The starting design is an antibody Fv set against a LytR/AlgR family response regulator transcription factor from uncultured Acetatifactor sp., possibly just one domain of it.

Target: MDYRIAVCDDEQIFIDRIRQILLDCEIRGFMDSRQLLQAVEAGERYDVIFLDIAMPGLDGIGLAREIRETDEDVVIVFVTSRTL

Starting design: VH: EVKLQQSGAELARPGTSVKLSCKASGYISDYLLVQWIKQRPGQGLEWIGAVLPADNKTRFSQKFKGKATLTADKSSSTAYMQLSSLSSEDSAVYFCARWVYNNDYDEPTLKSYWGQGTSVTVSA VL: DIVMTQSQKFMSTSIGDRVSITCKASQNISSSLAWYQQKPGQSPKLLIYSASIRHTGVPDRFIGSESGTDFTLTISNMQSEDLADYFCQQYKHRERAFGAGTKLELK

The predicted pose of the binder on its target:
Amino acid sequence: MDYRIAVCDDEQIFIDRIRQILLDCEIRGFMDSRQLLQAVEAGERYDVIFLDIAMPGLDGIGLAREIRETDEDVVIVFVTSRTL
Amino acid sequence: EVKLQQSGAELARPGTSVKLSCKASGYISDYLLVQWIKQRPGQGLEWIGAVLPADNKTRFSQKFKGKATLTADKSSSTAYMQLSSLSSEDSAVYFCARWVYNNDYDEPTLKSYWGQGTSVTVSA
Amino acid sequence: DIVMTQSQKFMSTSIGDRVSITCKASQNISSSLAWYQQKPGQSPKLLIYSASIRHTGVPDRFIGSESGTDFTLTISNMQSEDLADYFCQQYKHRERAFGAGTKLELK
Repeated sequence: MDYRIAVCDDEQIFIDRIRQILLDCEIRGFMDSRQLLQAVEAGERYDVIFLDIAMPGLDGIGLAREIRETDEDVVIVFVTSRTL
Repeated sequence: EVKLQQSGAELARPGTSVKLSCKASGYISDYLLVQWIKQRPGQGLEWIGAVLPADNKTRFSQKFKGKATLTADKSSSTAYMQLSSLSSEDSAVYFCARWVYNNDYDEPTLKSYWGQGTSVTVSA
Repeated sequence: DIVMTQSQKFMSTSIGDRVSITCKASQNISSSLAWYQQKPGQSPKLLIYSASIRHTGVPDRFIGSESGTDFTLTISNMQSEDLADYFCQQYKHRERAFGAGTKLELK
């Protein structure tokens, strides 16, 4: 079973690292939280969304809240191992 | 090029059911919602609901809960809407629509694909 | 449910005029609003998304704007082919309600 996964982190290196760990998944990387939000609001869906909490502007918790207004089903996983 | 081809016109009696189809030609992801819209003659657009082909989960406007059933078949790239307990108020044109959001390069773009509509007429 | 109100059901206009069609959301939808054009017997055509971004191929005379929960579609130099029904739709929330529509007519 192939999963479709979104990863939102303002650092490309972290997105790339997740791609290397999850080689068998279709992964969409987003460095801008608002672009992921726009995709989901337009009707794009994912099995899992990984959100870094510490992002400029709309942070991971804020982004998760906004996503839940249009998609109550997606699995959201916060990535807490990153510190700035 | 993506096209949405809808099934042909339906003539039905009150109290019966009809099942409408919406088939995608060309590639469009199963992770993009299929939306359904109603338009009665001379009236505006009403959003009915949506189904996600990837998992068949649905969302409905409150007005259409219990009236419409939405499903999708990934293997045939076809979405379905069944309308139950038909009355004259269900006589309308029904559209399917899909949005595709592309953010790969320049500015993000959104494309909207609509089927041609299916006319449903409910008469005694 | 979010209610989208298009207060003008009909608007009379002339070729060359500047026309503004309004749509009000009952609650905050940010910029998640689309405008559609529909001519008789046709499927709706997307004109504007994200409140102000023109869809590919839409003429520059179509201008989308917003102020709070008030949204406006402006046609800056109305042409005969612009005579149609216009609908707004919000897509912020899972129920993607349309406005009731505004019909542009010649005076």

Heavy-chain residues carry the prefix H:, light-chain residues L:, and target residues none; numbering is sequential along each chain. Every structure and binding effect here is computed, not measured.

CDR-H1 lies along the target loop from Gly43 to Asp47, and CDR-H3 covers the helix from Gln35 to Ala42. The light chain meets Glu41 and a second helix bearing Glu66, Glu69 and Thr70.

## Variant 1

What does tyrosine in place of L:Lys92 do, given that the lysine forms salt bridges with Glu41 and Glu66?

Prediction: The modelled interaction gets much weaker, and no reliable pose emerges. Losing the charge may be costly in this setting, where it pairs with two glutamates.

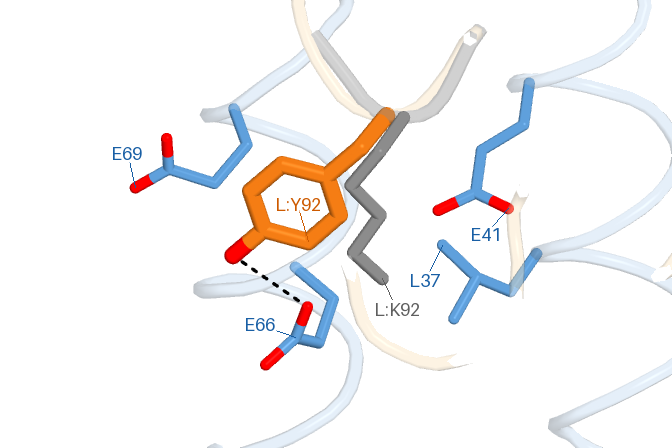
Tyrosine (orange) in place of L:Lys92 (gray), with target residues including Glu41, Glu66 and Glu69 in blue. In every panel, a dashed line is a polar contact in that particular model; the discussion ignores those that don't recur across predictions.

## Variant 2

What about aspartate in place of H:Tyr101 and methionine in place of L:Lys92? The tyrosine hydrogen-bonds to Gln38 and covers Ala39 and Ala42; the lysine bridges its two glutamates.

Prediction: Predicted binding is greatly reduced, with no dependable pose. Lost ring packing, lost charge or both could be responsible.

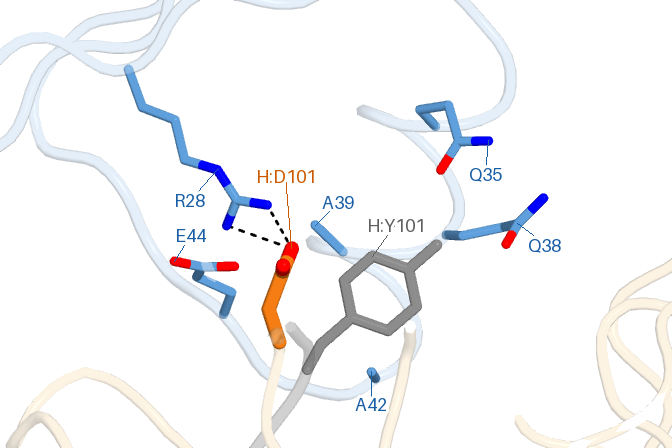
Aspartate in place of H:Tyr101, with Gln38, Ala39 and Ala42.

## Variant 3

How do arginine in place of H:Tyr31 and histidine in place of H:Leu33 fare? The tyrosine rests against Arg4, Arg45 and Asp47, the leucine against Gly43 and Arg45.

Prediction: The predicted effect is negative. The arginine forms a salt bridge with Asp47, and the histidine hydrogen-bonds to the Gly43 backbone. However, H:31 loses its packing against Arg45 and H:33 its packing against Gly43, which may outweigh the new bonds.

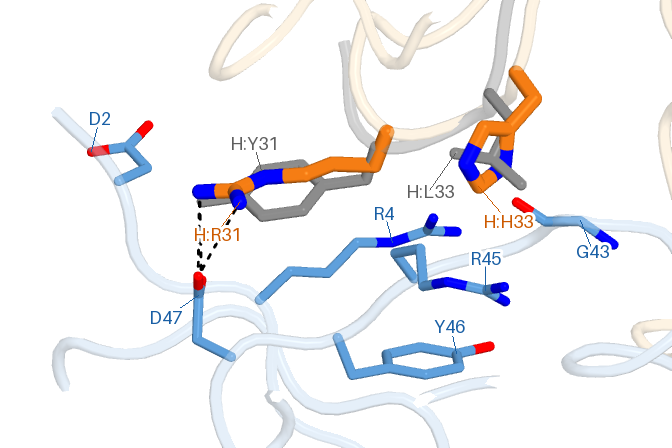
Arginine in place of H:Tyr31 and histidine in place of H:Leu33, with Arg4, Gly43, Arg45 and Asp47.

## Variant 4

What follows from asparagine in place of H:Leu32, which touches Glu44, and tryptophan in place of L:Tyr91, which touches Glu41?

Prediction: Predicted binding is improved, and this becomes the working design, the basis for further replacements. The asparagine hydrogen-bonds to Glu44, and the larger ring reaches Ala42 as well as Glu41. Either a polar partner for the carboxylate or broader packing could explain the gain. Nearby, L:Lys92 loses its bridge to Glu41.

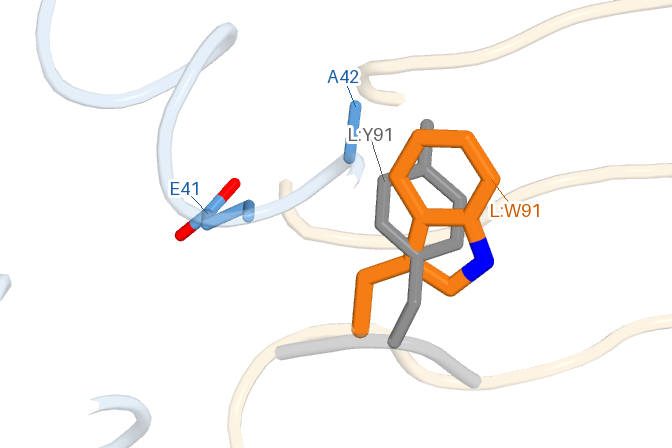
Tryptophan in place of L:Tyr91, with Glu41 and Ala42.

## Variant 5

What happens with glutamate in place of H:Tyr31, which lies against Arg4 and Arg45 and hydrogen-bonds to Asp47?

Prediction: The replacement is computed to be highly unfavorable, leaving the pose uncertain. Although two arginines are close, glutamate probably cannot match the ring's packing and may repel Asp47.

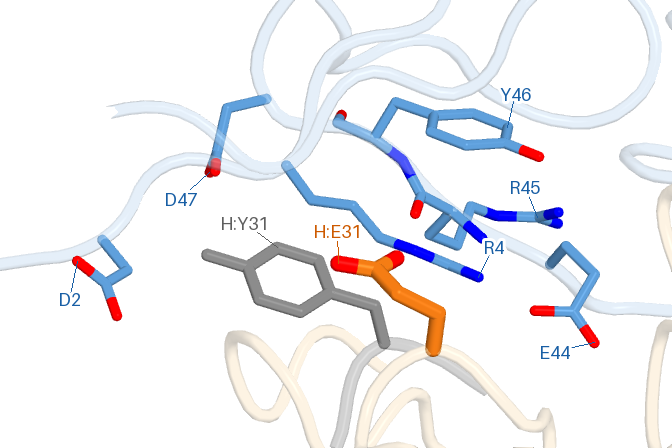
Glutamate in place of H:Tyr31, laid onto the earlier pose, with Arg4, Arg45 and Asp47.

## Variant 6

What does tyrosine in place of L:Lys92 do now that the lysine pairs with Glu66 and touches Glu69?

Prediction: Predicted binding is essentially unchanged, and the working design keeps lysine. The tyrosine lies against Glu69, and its backbone hydrogen-bonds to Thr70. The contrast with variant 1 may arise because there is no longer a Glu41 bridge to lose.

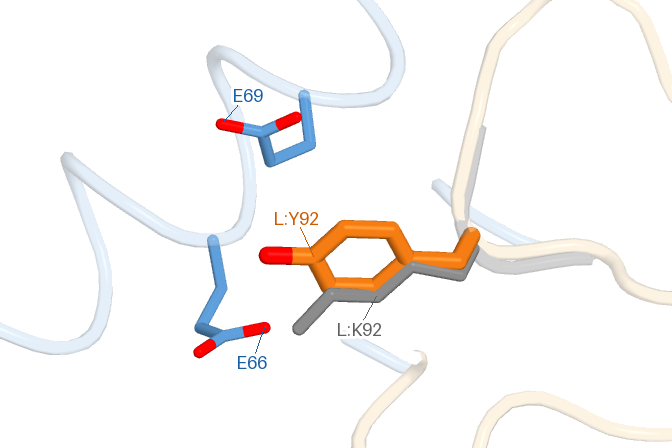
Tyrosine in place of L:Lys92, with Glu66 and Glu69.

## Variant 7

What comes of threonine in place of both H:Leu110, which grazes Ala42, and L:Ser32, which hydrogen-bonds to Glu41?

Prediction: Predicted binding is much weaker. H:Thr110 makes no lasting target contact, L:Thr32 touches Glu41 without the hydrogen bond, and H:Tyr101 loses its bond to Gln38. Branching near the backbone may disturb this polar network, though neither replacement can be singled out.

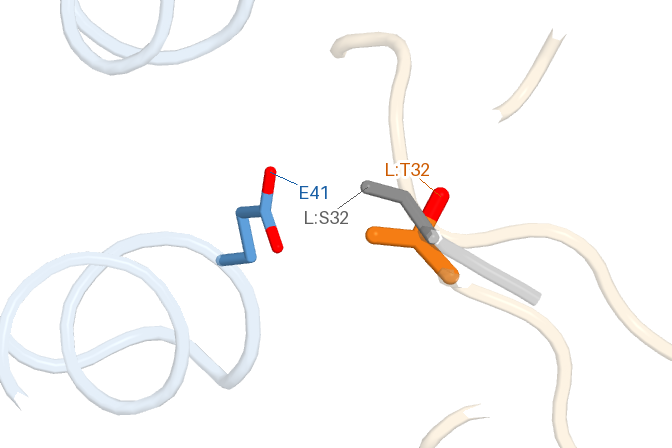
Threonine in place of L:Ser32, with Glu41.

## Variant 8

How about leucine in place of H:Asn32, which hydrogen-bonds to Glu44, with methionine in place of H:Leu52, which touches Arg45?

Prediction: The modelled interaction gets weaker. Both positions keep their neighbors, but leucine cannot supply the Glu44 hydrogen bond. That is a plausible cause, although the methionine may contribute.

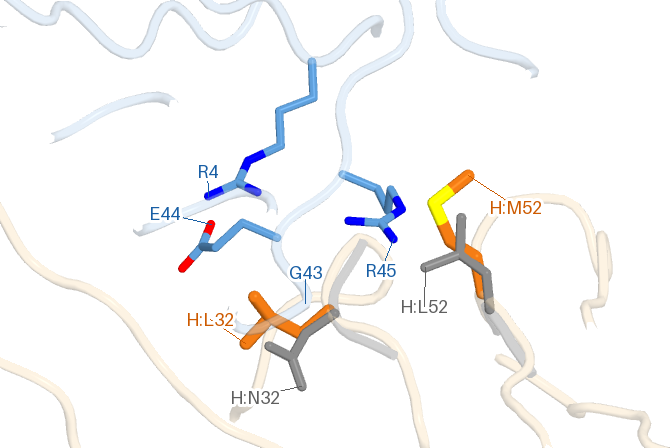
Leucine in place of H:Asn32 and methionine in place of H:Leu52, with Glu44 and Arg45.

## Variant 9

What do leucine in place of H:Pro108 and tryptophan in place of H:Leu110 do? The old residues rest on Gln35 and brush Ala42, respectively.

Prediction: The pair is computed to be unfavorable. The antibody binds in a different pose, with the new leucine on Ile13 and Ser81 and the tryptophan on Ile13, Asp16, Arg17 and Gln20. The added bulk may fit poorly at the original site.

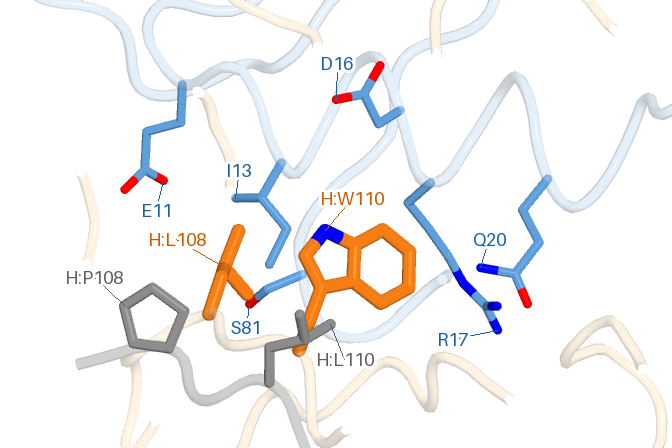
Leucine in place of H:Pro108 and tryptophan in place of H:Leu110, with the old binder laid onto the new pose near Ile13, Arg17 and Ser81.

## Variant 10

What is the effect of threonine in place of H:Pro108, beside Gln35?

Prediction: The predicted effect is strongly negative, and no trustworthy pose is found. Proline restricts the backbone, so it may hold CDR-H3 in a shape suited to this helix, a reading that also fits variant 9.

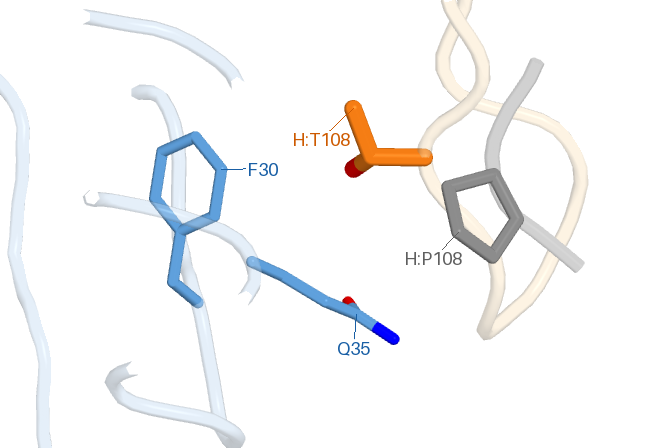
Threonine in place of H:Pro108, laid onto the earlier pose, with Phe30 and Gln35.

## Variant 11

What about proline in place of H:Ser29 and tyrosine in place of L:Arg96? The serine skims Arg4; the arginine sits near Arg45 and hydrogen-bonds to Thr70 and the Glu41 backbone.

Prediction: Predicted binding is sharply reduced. The tyrosine keeps only the Glu41 bond, and the proline has no persistent contact. The pose shifts, and H:Tyr31 loses its packing against Arg45. These losses apparently outweigh any relief of charge repulsion.

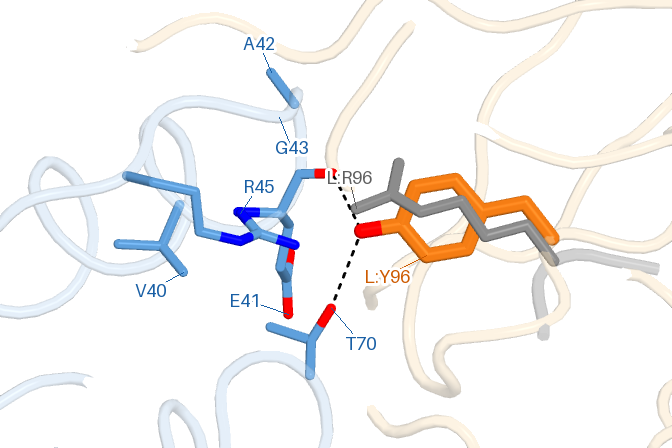
Tyrosine in place of L:Arg96, with Glu41, Arg45 and Thr70.

## Variant 12

How does aspartate in place of both H:Asn32 and L:Arg94 fare? The asparagine bonds to Glu44, while the arginine touches Thr70 and pairs with Glu72.

Prediction: The modelled interaction gets far weaker. In a different pose, H:Asp32 pairs with Arg17 and L:Asp94 just reaches Leu23. At the original site each would face a glutamate, so repulsion is a likely cause.

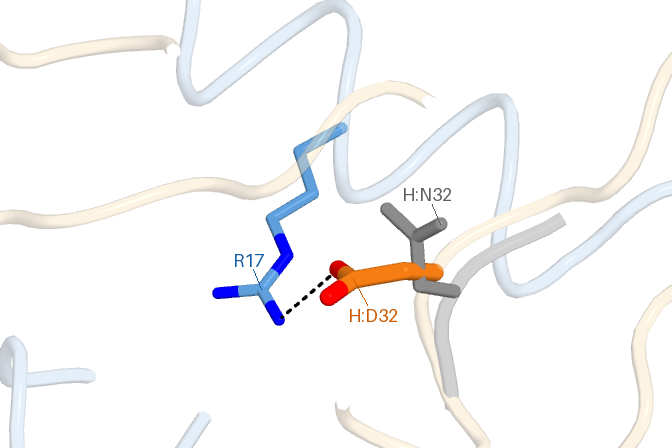
Aspartate in place of H:Asn32, with the old binder laid onto the new pose near Arg17.

## Variant 13

What happens with glutamate in place of L:Ser50, which only brushes Gln38?

Prediction: The predicted effect is positive, and the glutamate joins the working design. Its longer side chain settles against Gln38, which may compensate for bringing a negative charge near Glu41.

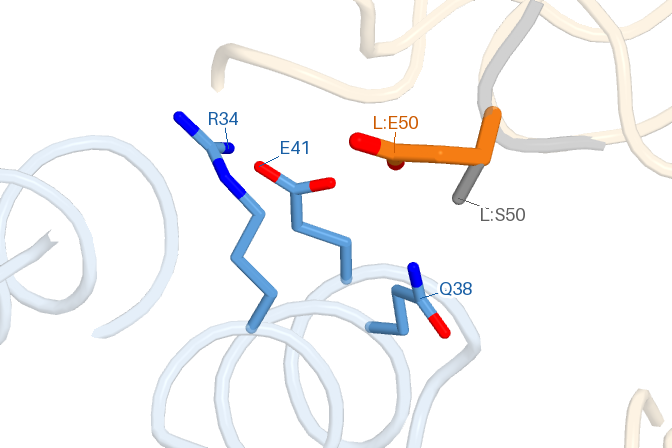
Glutamate in place of L:Ser50, with Arg34, Gln38 and Glu41.

## Variant 14

What comes of isoleucine in place of H:Trp99, which covers Ala42, and lysine in place of L:Arg94, which pairs with Glu72?

Prediction: Predicted binding is stronger, and the working design takes both replacements. The isoleucine still covers Ala42, while the lysine keeps the salt bridge and also touches Thr70. Such similar contacts do not clearly explain the gain or show which replacement supplies it.

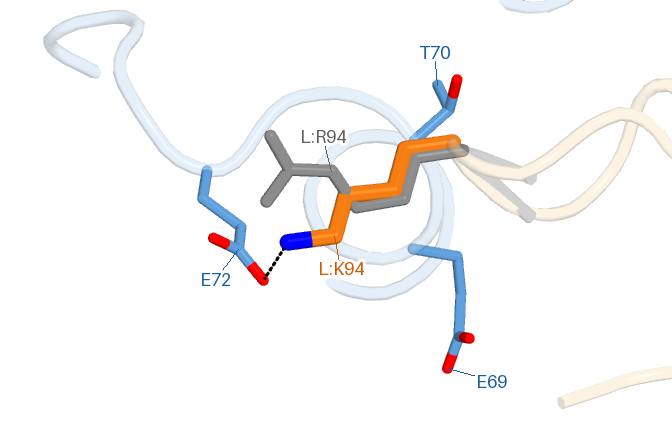
Lysine in place of L:Arg94, with Glu69, Thr70 and Glu72.

## Variant 15

What do isoleucine in place of H:Leu33 and glutamate in place of H:Asn103 do? The leucine meets Gly43 and Arg45; the asparagine touches Phe30 and hydrogen-bonds to the Gly29 backbone.

Prediction: Predicted binding is reduced. The isoleucine preserves the leucine's contacts, while the glutamate trades the Gly29 bond for a salt bridge with Arg28. That may be a poor exchange, or isoleucine's branching may carry a cost.

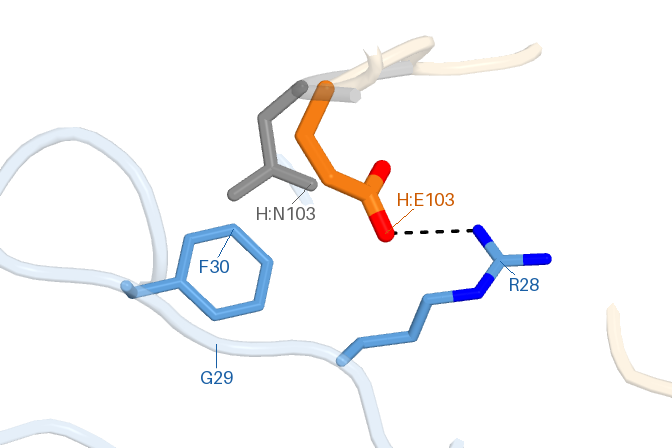
Glutamate in place of H:Asn103, with Arg28, Gly29 and Phe30.

## Variant 16

What follows from proline in place of H:Asn32, a hydrogen-bond partner of Glu44?

Prediction: The replacement is computed to be unfavorable. Proline touches Glu44 but cannot donate a hydrogen bond, a likely cause that agrees with the leucine and aspartate variants at this position.

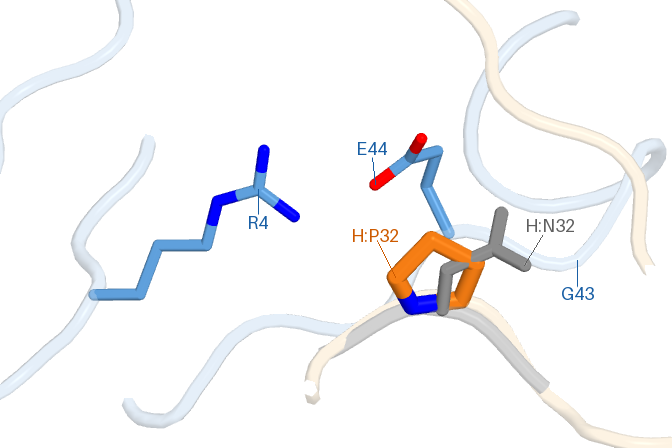
Proline in place of H:Asn32, with Arg4, Gly43 and Glu44.

## What does this target want?

The best design overall is variant 14: VH: EVKLQQSGAELARPGTSVKLSCKASGYISDYNLVQWIKQRPGQGLEWIGAVLPADNKTRFSQKFKGKATLTADKSSSTAYMQLSSLSSEDSAVYFCARIVYNNDYDEPTLKSYWGQGTSVTVSA VL: DIVMTQSQKFMSTSIGDRVSITCKASQNISSSLAWYQQKPGQSPKLLIYEASIRHTGVPDRFIGSESGTDFTLTISNMQSEDLADYFCQQWKHKERAFGAGTKLELK

It carries asparagine in place of H:Leu32, isoleucine in place of H:Trp99, glutamate in place of L:Ser50, tryptophan in place of L:Tyr91 and lysine in place of L:Arg94. Its predicted binding is much stronger than that of the starting design, and its interface is modelled with confidence.

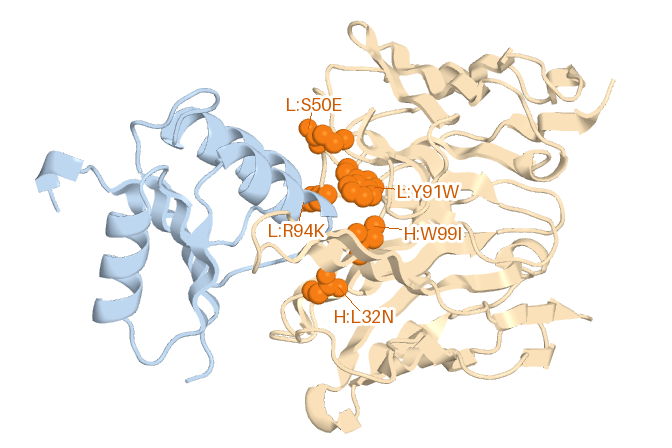
The final complex, with the target pale blue, the binder pale orange and side chains that differ from the start as orange spheres.

Along the Gly43 to Asp47 loop, the predictions favor tyrosine at H:31, a neutral hydrogen-bond donor at H:32 and leucine at H:33. Around the Gln35 to Ala42 helix, they favor designs with rings at H:101 and L:91, proline at H:108, a hydrophobic side chain at H:99, serine at L:32 and glutamate at L:50. Positive side chains at L:92 and L:94 complement Glu66 and Glu72, although L:92 tolerates tyrosine in a design lacking the Glu41 bridge. Support is most direct at H:31, H:32, H:108, L:50 and L:92, each of which is also changed alone.

The predictions argue against acids at H:31, H:32 or L:94, against replacing the CDR-H3 proline, and against giving up established packing or hydrogen bonds merely to gain a salt bridge or separate like charges.